Designing a minibinder against Rotaria Maturase K

The target was Maturase K from Rotaria, possibly a single domain of it: MDERSFEHEFFLRIAQSFPLMEKLKVVNETPQKNKLCSESKHDNRDLSIIKYPHLNDLILYEVHDDYIEQFLVDTKMCVSNHVNLSIEYEPLRRVTHNFTRNVTRSSCTKLNSLYLNGKRRASKLVKTYFPHTKIL

The starting binder was: MKTVEEKIEELKKEAKEIIKENDLPGDSVKYPLMIKKDKKYIAVEILFYKDKKGRIKSSLEIEFKDKEVNLEEFPEAILLNL

Every structure and binding effect described here was predicted by computation, and none was measured.

1. We began with K57R. The binder's Lys57, on its third strand, lay against the target's Glu22 and formed a salt bridge with it. Here's the takeaway: predicted binding improved greatly. Arg57 kept both interactions, although the binder's Asp51 now sat near that same negative charge. Arginine's broad guanidinium group may have engaged the carboxylate better. We carried K57R forward.

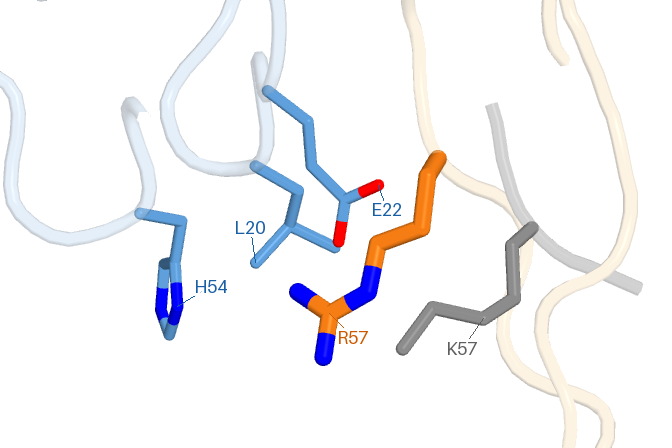
K57R beside the target's Leu20, Glu22 and His54, with the old side chain gray, the new one orange and target residues blue. These views use one predicted model apiece and draw its polar contacts as dashes; the text counts only contacts that most of the models share.

2. Next came I8L/L60Y. The binder's Ile8 touched the target's Phe18, while Leu60 touched Phe18 and Met21 and made backbone hydrogen bonds to Lys23 and Lys25. This mutant probably bound far worse than the best design so far. It could not be placed reliably on the target. Tyrosine may have been too bulky there, though I8L could also have contributed.

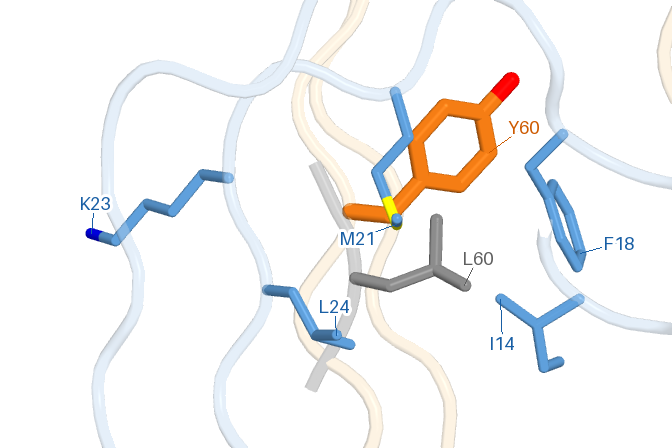
L60Y with the target's Ile14, Phe18, Met21, Lys23 and Leu24.

3. In K37E/N81K, the binder's Lys37 had rested against the target's Glu3, and Asn81 had no lasting partner. The predicted consequence was greatly weakened binding. Glu37 touched the target's Phe10 and formed a salt bridge with Arg13, while Lys81 stayed unengaged. Those contacts looked favorable and did not explain the loss.

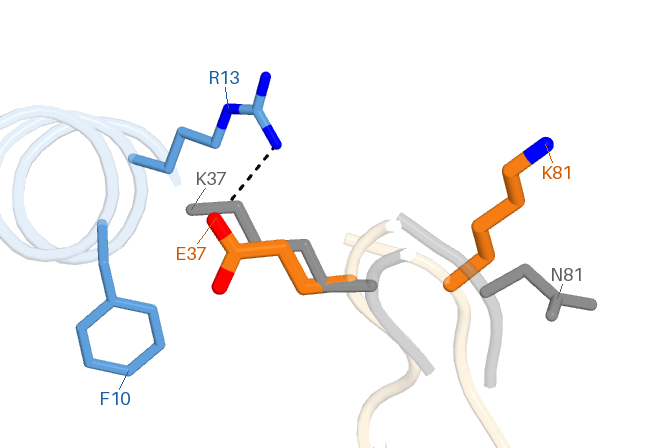
K37E/N81K with the target's Phe10 and Arg13, the old binder superimposed on the new pose.

4. E5H/K37E replaced that lysine again, along with the binder's Glu5, which formed a salt bridge with the target's Arg13. So, against the best design so far, this mutant was predicted to bind far more weakly. Glu37 took over the bridge, and His5 only grazed the target's Ser17. The binder also lost hydrogen bonds from Lys12 to the target's Ser17 and from Leu60 to Lys25. Two setbacks now implicated K37E, without isolating it.

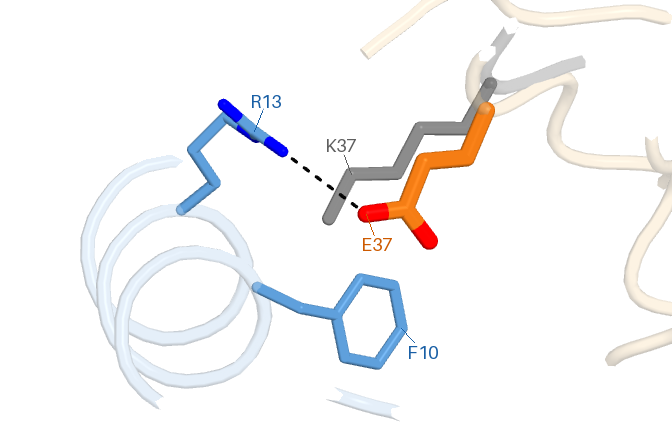
K37E with the target's Phe10 and Arg13, the old binder superimposed on the new pose.

5. E63H changed only the binder's Glu63, which lay against the target's Val27. For this binder, the swap was predicted to hinder binding severely. No trustworthy arrangement of the complex emerged. Perhaps glutamate's charge or flexibility mattered, since one contact with a valine hardly explained such sensitivity.

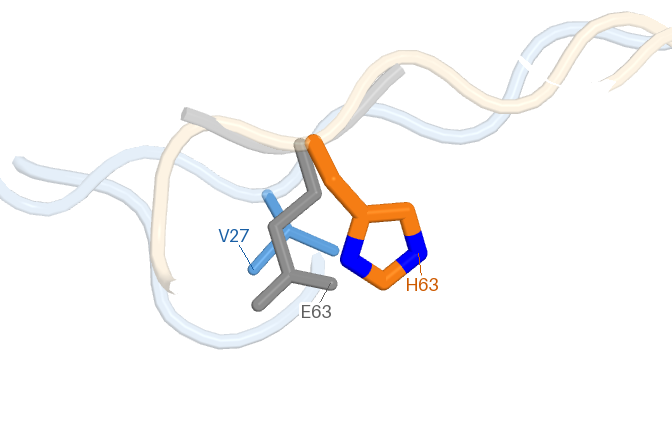
E63H with the target's Val27.

6. E5Q/I62L altered the binder's Glu5, partner of the target's Arg13, and Ile62, which touched Phe6, Phe10, Ile14 and Leu24 and bonded to the backbone of Lys25 and Val27. Affinity was estimated to be far lower than that of the best design so far. Leu62 kept everything except Phe6. Gln5 merely brushed the target's Gln16 and Ser17, and the binder's Lys12 again lost its hydrogen bond. Giving up the salt bridge plausibly hurt, as might the change in branching.

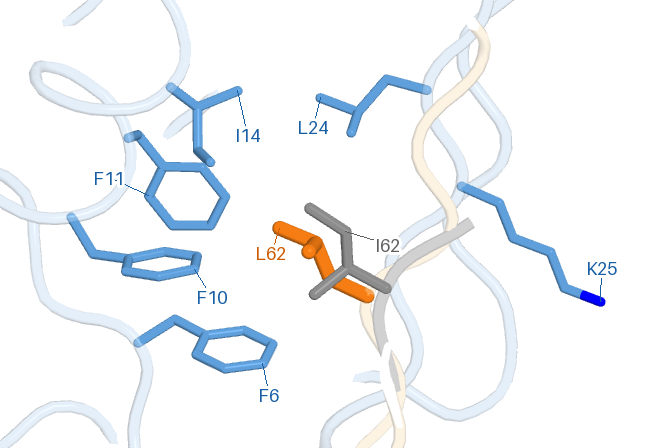
I62L with the target's Phe6, Phe10, Phe11, Ile14, Leu24 and Lys25.

7. R55Q/L60A changed the binder's Arg55, which had no consistent contact, and Leu60, which sat against the target's Phe18 and Met21. The takeaway here was that predicted binding deteriorated sharply. The binder's placement became uncertain. Alanine probably left that hydrophobic patch underfilled, although R55Q was not tested separately.

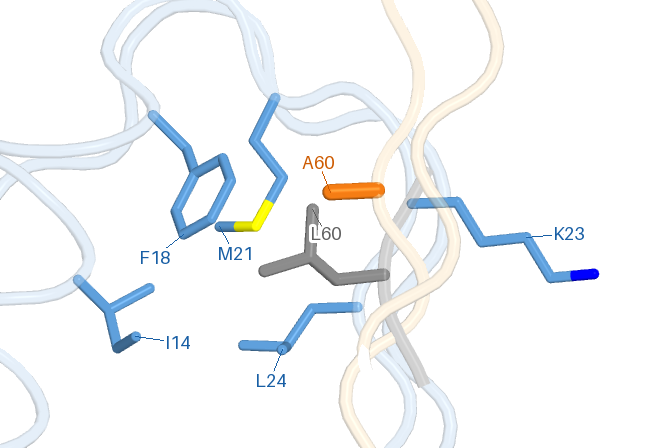
L60A with the target's Ile14, Phe18, Met21, Lys23 and Leu24.

8. Then came K12P/F64L. The binder's Lys12 touched the target's Phe18 and hydrogen-bonded to the backbone of Ser17. Phe64 touched Arg4, Phe6 and Asn28 and bonded to the backbone of Val27. The mutant probably bound much worse. The pose changed: Pro12 made no lasting contact, and Leu64 took over backbone bonds to the target's Lys25 and Val27, suggesting a slipped strand. Proline may also have disrupted the binder's first helix.

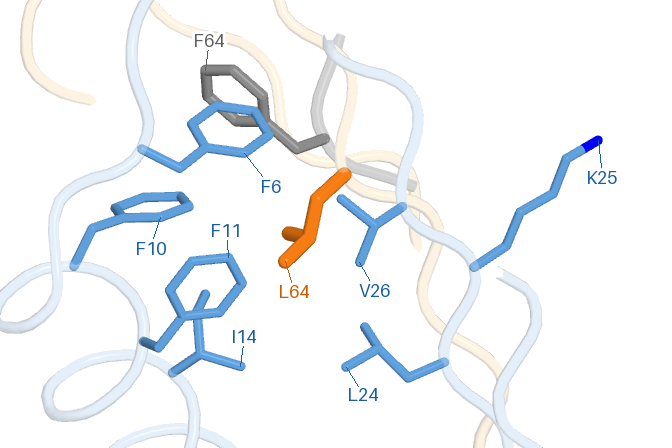
F64L with the target's Phe6, Phe10, Phe11, Ile14, Leu24, Lys25 and Val26, the old binder superimposed on the new pose.

9. E61T/E63L replaced two binder glutamates that rested on the target's Lys25 and Val27, respectively. The computed consequence was much weaker binding. There was no dependable pose to inspect. Removing two negative charges near the target's Lys23 and Lys25 may have cost electrostatic attraction.

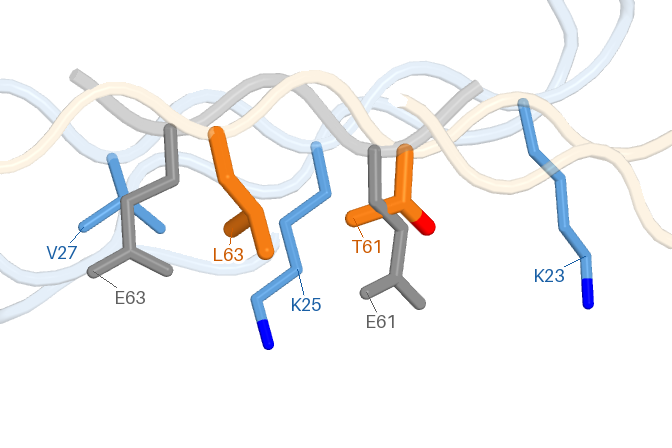
E61T/E63L with the target's Lys23, Lys25 and Val27.

10. In D38G/K40R, the binder's Asp38 had sat near the like-charged target Glu3, and Lys40 had no regular partner. So how did this compare with the best design so far? It was predicted to bind far more weakly. Gly38 removed one repulsion, but Arg40 introduced another with the target's Arg4, and the binder's Lys12 lost its bond to Ser17. The new repulsion or a floppier loop could have been responsible.

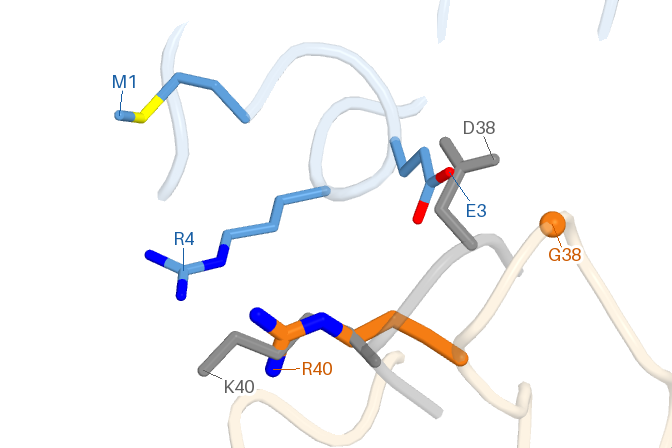
D38G/K40R with the target's Met1, Glu3 and Arg4.

11. E61D/F64R shortened the binder's Glu61, next to the target's Lys25, and replaced Phe64, next to Arg4, Phe6 and Asn28. For this binder, the pair was expected to hinder binding. Asp61 still reached the target's Lys25, and Arg64 kept its backbone bond to Val27 but lost Phe6. Placing a positive charge beside the target's Arg4 may have been unfavorable.

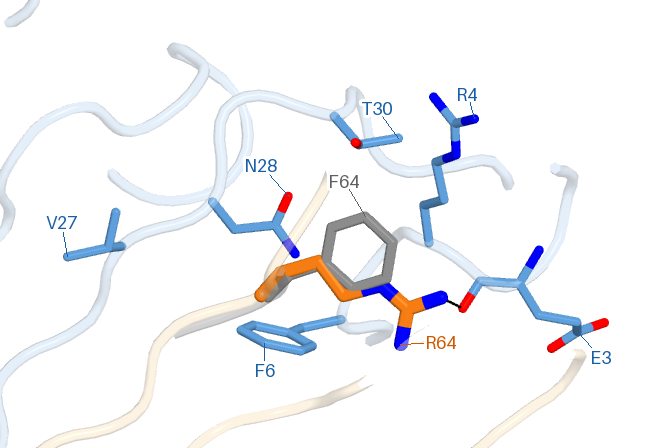
F64R with the target's Glu3, Arg4, Phe6, Val27, Asn28 and Thr30.

12. R55W/E63K changed the binder's unengaged Arg55 and reversed the charge of Glu63, beside the target's Val27. Estimated affinity fell far below that of the best design so far. Once more, the complex had no well-defined arrangement. This fitted a preference for glutamate at binder position 63, though the tryptophan might have shared the blame.

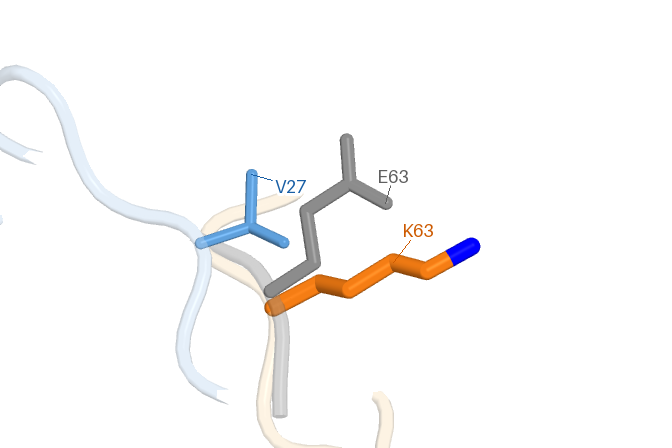
E63K with the target's Val27.

13. V4F/L82M changed the binder's Val4 and Leu82, neither of which held a consistent contact in the best design so far. The takeaway was that predicted binding improved. Met82 lay against the target's Phe10 and Arg13, Phe4 lightly brushed Arg13, Ile14, Ser17 and Phe18, and the binder's Leu60 gained Ile14. Greater hydrophobic coverage of the target's helix probably helped, though neither swap could be credited alone. We kept both.

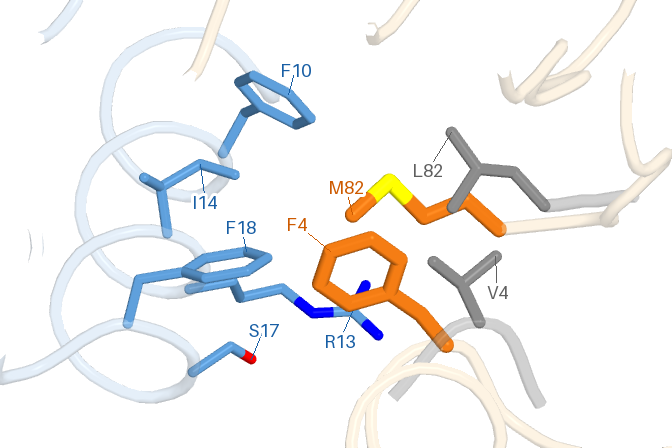
V4F/L82M with the target's Phe10, Arg13, Ile14, Ser17 and Phe18.

14. Next was K40R/F64I. The binder's Lys40 now grazed the target's Glu3, while Phe64 touched Phe6, Phe10, Phe11 and Asn28. This mutant probably bound far worse than the updated design. Ile64 lost the target's Phe10 and Phe11 and gained Arg4, and the binder's Leu60 lost Ile14. Arg40 again approached the target's Arg4, making charge repulsion a recurring suspect.

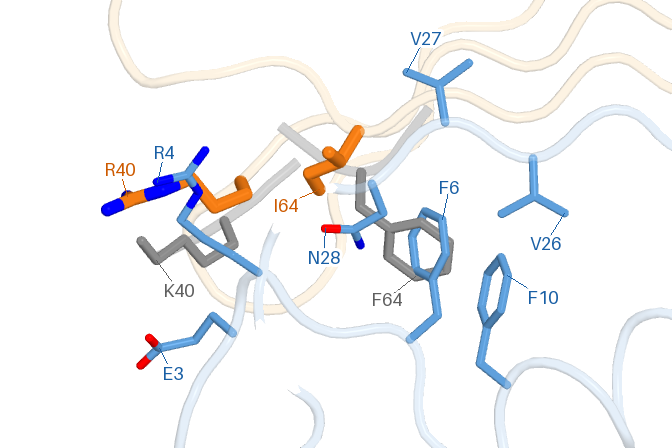
K40R/F64I with the target's Glu3, Arg4, Phe6, Phe10, Val26, Val27 and Asn28.

15. I42M/E61W changed the binder's Ile42, against the target's Phe6 and Phe10, and Glu61, against Lys25. The modelled consequence was substantially weakened binding. Both new residues kept those partners, and the binder's Arg57 even gained a hydrogen bond to the target's His54. The contacts offered no explanation, though losing an acid beside a lysine could have mattered.

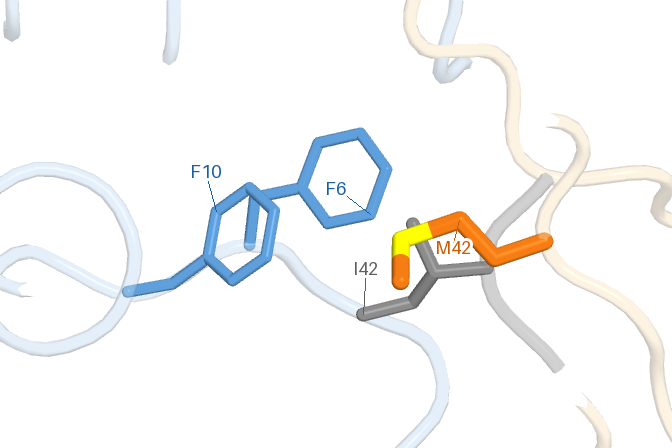
I42M with the target's Phe6 and Phe10.

16. K13E/E63H changed the binder's Lys13, which had no stable partner, and revisited Glu63, beside the target's Val27. So, versus the best design so far, this mutant was predicted to bind much less tightly. His63 did touch the target's Val27 this time, and Glu13 stayed unengaged. The contacts left the drop unexplained, but it agreed with E63H alone.

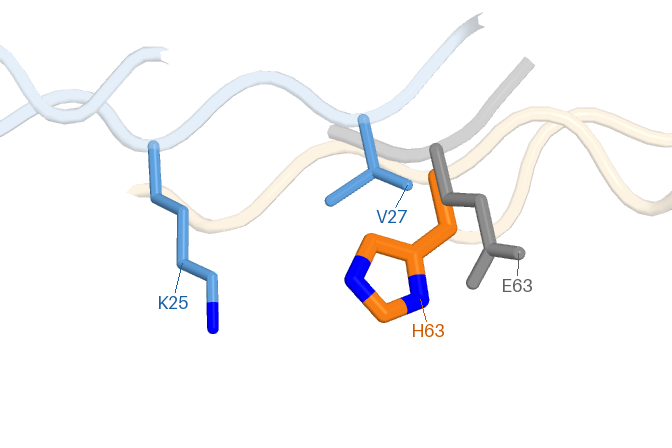
E63H with the target's Lys25 and Val27.

17. F64I/K65Y changed the binder's Phe64, which touched the target's Phe6, Phe10, Phe11 and Asn28, and Lys65, which had no lasting contact. For this binder, the pair was predicted to help binding. Ile64 gave up those contacts but kept its backbone bond to the target's Val27, added one to Glu29 and touched Tyr67. Tyr65 lay against the target's Glu29, and the binder's Lys37 gained a salt bridge with Glu9. Longer strand pairing may have outweighed the lost packing. Since F64I had fared poorly with K40R, its companion swap seemed to matter. We carried F64I/K65Y forward.

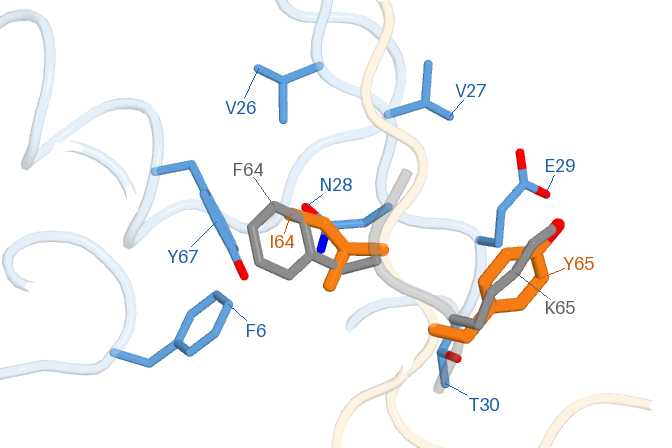
F64I/K65Y with the target's Phe6, Val26, Val27, Asn28, Glu29, Thr30 and Tyr67.

18. E61P replaced the binder's Glu61, which lay against the target's Lys25. Affinity was estimated to be far below that of the best design so far. No reliable pose was found. Proline removed both the charge and a backbone NH, and probably distorted the strand that paired with the target.

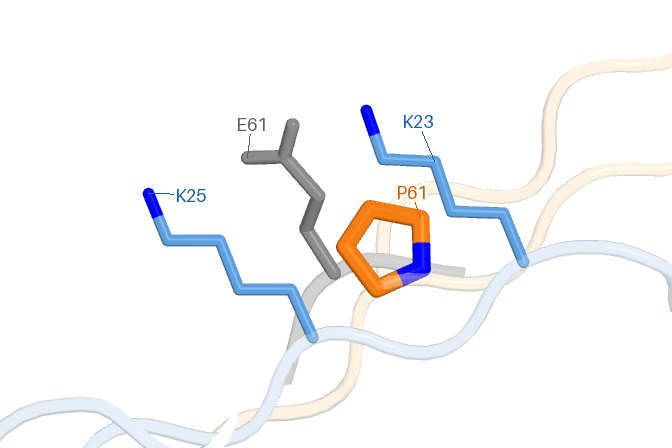
E61P with the target's Lys23 and Lys25, the mutant superimposed on the earlier design's pose.

19. K40E/L60I changed the binder's Lys40, now against the target's Phe6, and Leu60, against Ile14, Phe18 and Met21. The takeaway was that predicted binding deteriorated. Glu40 formed a salt bridge with the target's Lys35, and Ile60 kept its backbone bonds while trading Ile14 for Leu24. The binder's Lys37 lost its bridge to the target's Glu9, and Asp66 lost its packing against Thr30. These losses may have outweighed the gains.

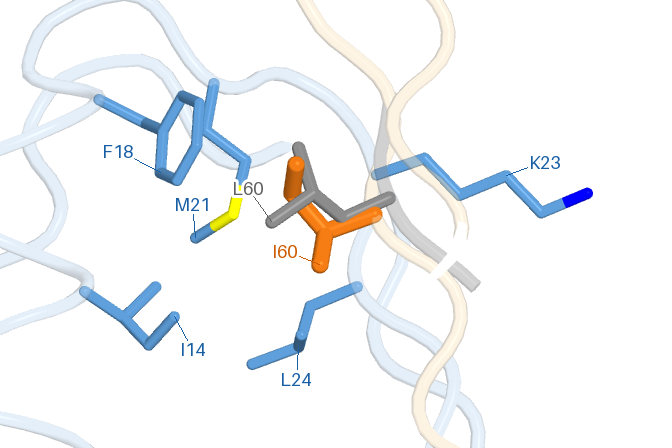
L60I with the target's Ile14, Phe18, Met21, Lys23 and Leu24.

The best design overall was mutant 17, which carried V4F/K57R/F64I/K65Y/L82M and was predicted, with a confidently modelled interface, to bind far better than the start: MKTFEEKIEELKKEAKEIIKENDLPGDSVKYPLMIKKDKKYIAVEILFYKDKKGRIRSSLEIEIYDKEVNLEEFPEAILLNM

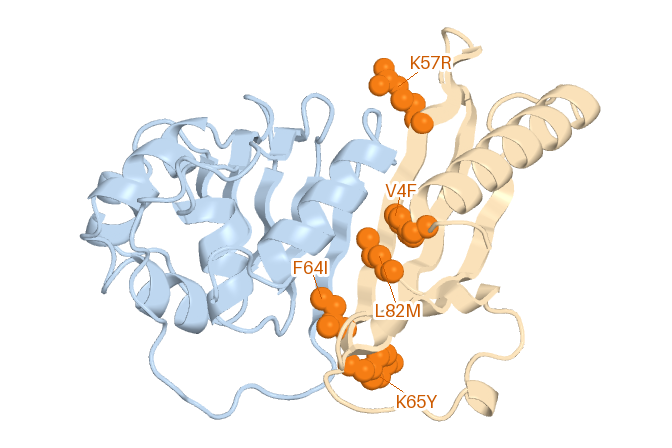
The final complex, with the target pale blue, the binder pale orange and side chains that differ from the start as orange spheres.

So what did this target want? The predictions favored an unbroken binder strand, with positions 58, 60, 62 and 64 hydrogen-bonding to the target's backbone between Glu22 and Glu29. They favored hydrophobic side chains alongside it: the binder's Leu60 against the target's Ile14, Phe18 and Met21, Ile62 against Phe10 and Leu24, and Ile42 against Phe6 and Phe10. The binder's Ile8, Ile46 and Phe48 also covered the target's Phe18. Phe4 with Met82, and Ile64 with Tyr65, were favored as pairs.

Among the binder's charged residues, the predictions favored Arg57 facing the target's Glu22, Glu5 facing Arg13, Lys37 facing Glu9 and Lys12 reaching the backbone of Ser17, along with glutamates at binder positions 61 and 63.

They argued against proline in the pairing strand and histidine at binder position 63. More tentatively, because these swaps came in pairs, they disfavored replacing the binder's Leu60, making position 37 acidic, or putting arginine near the target's Arg4.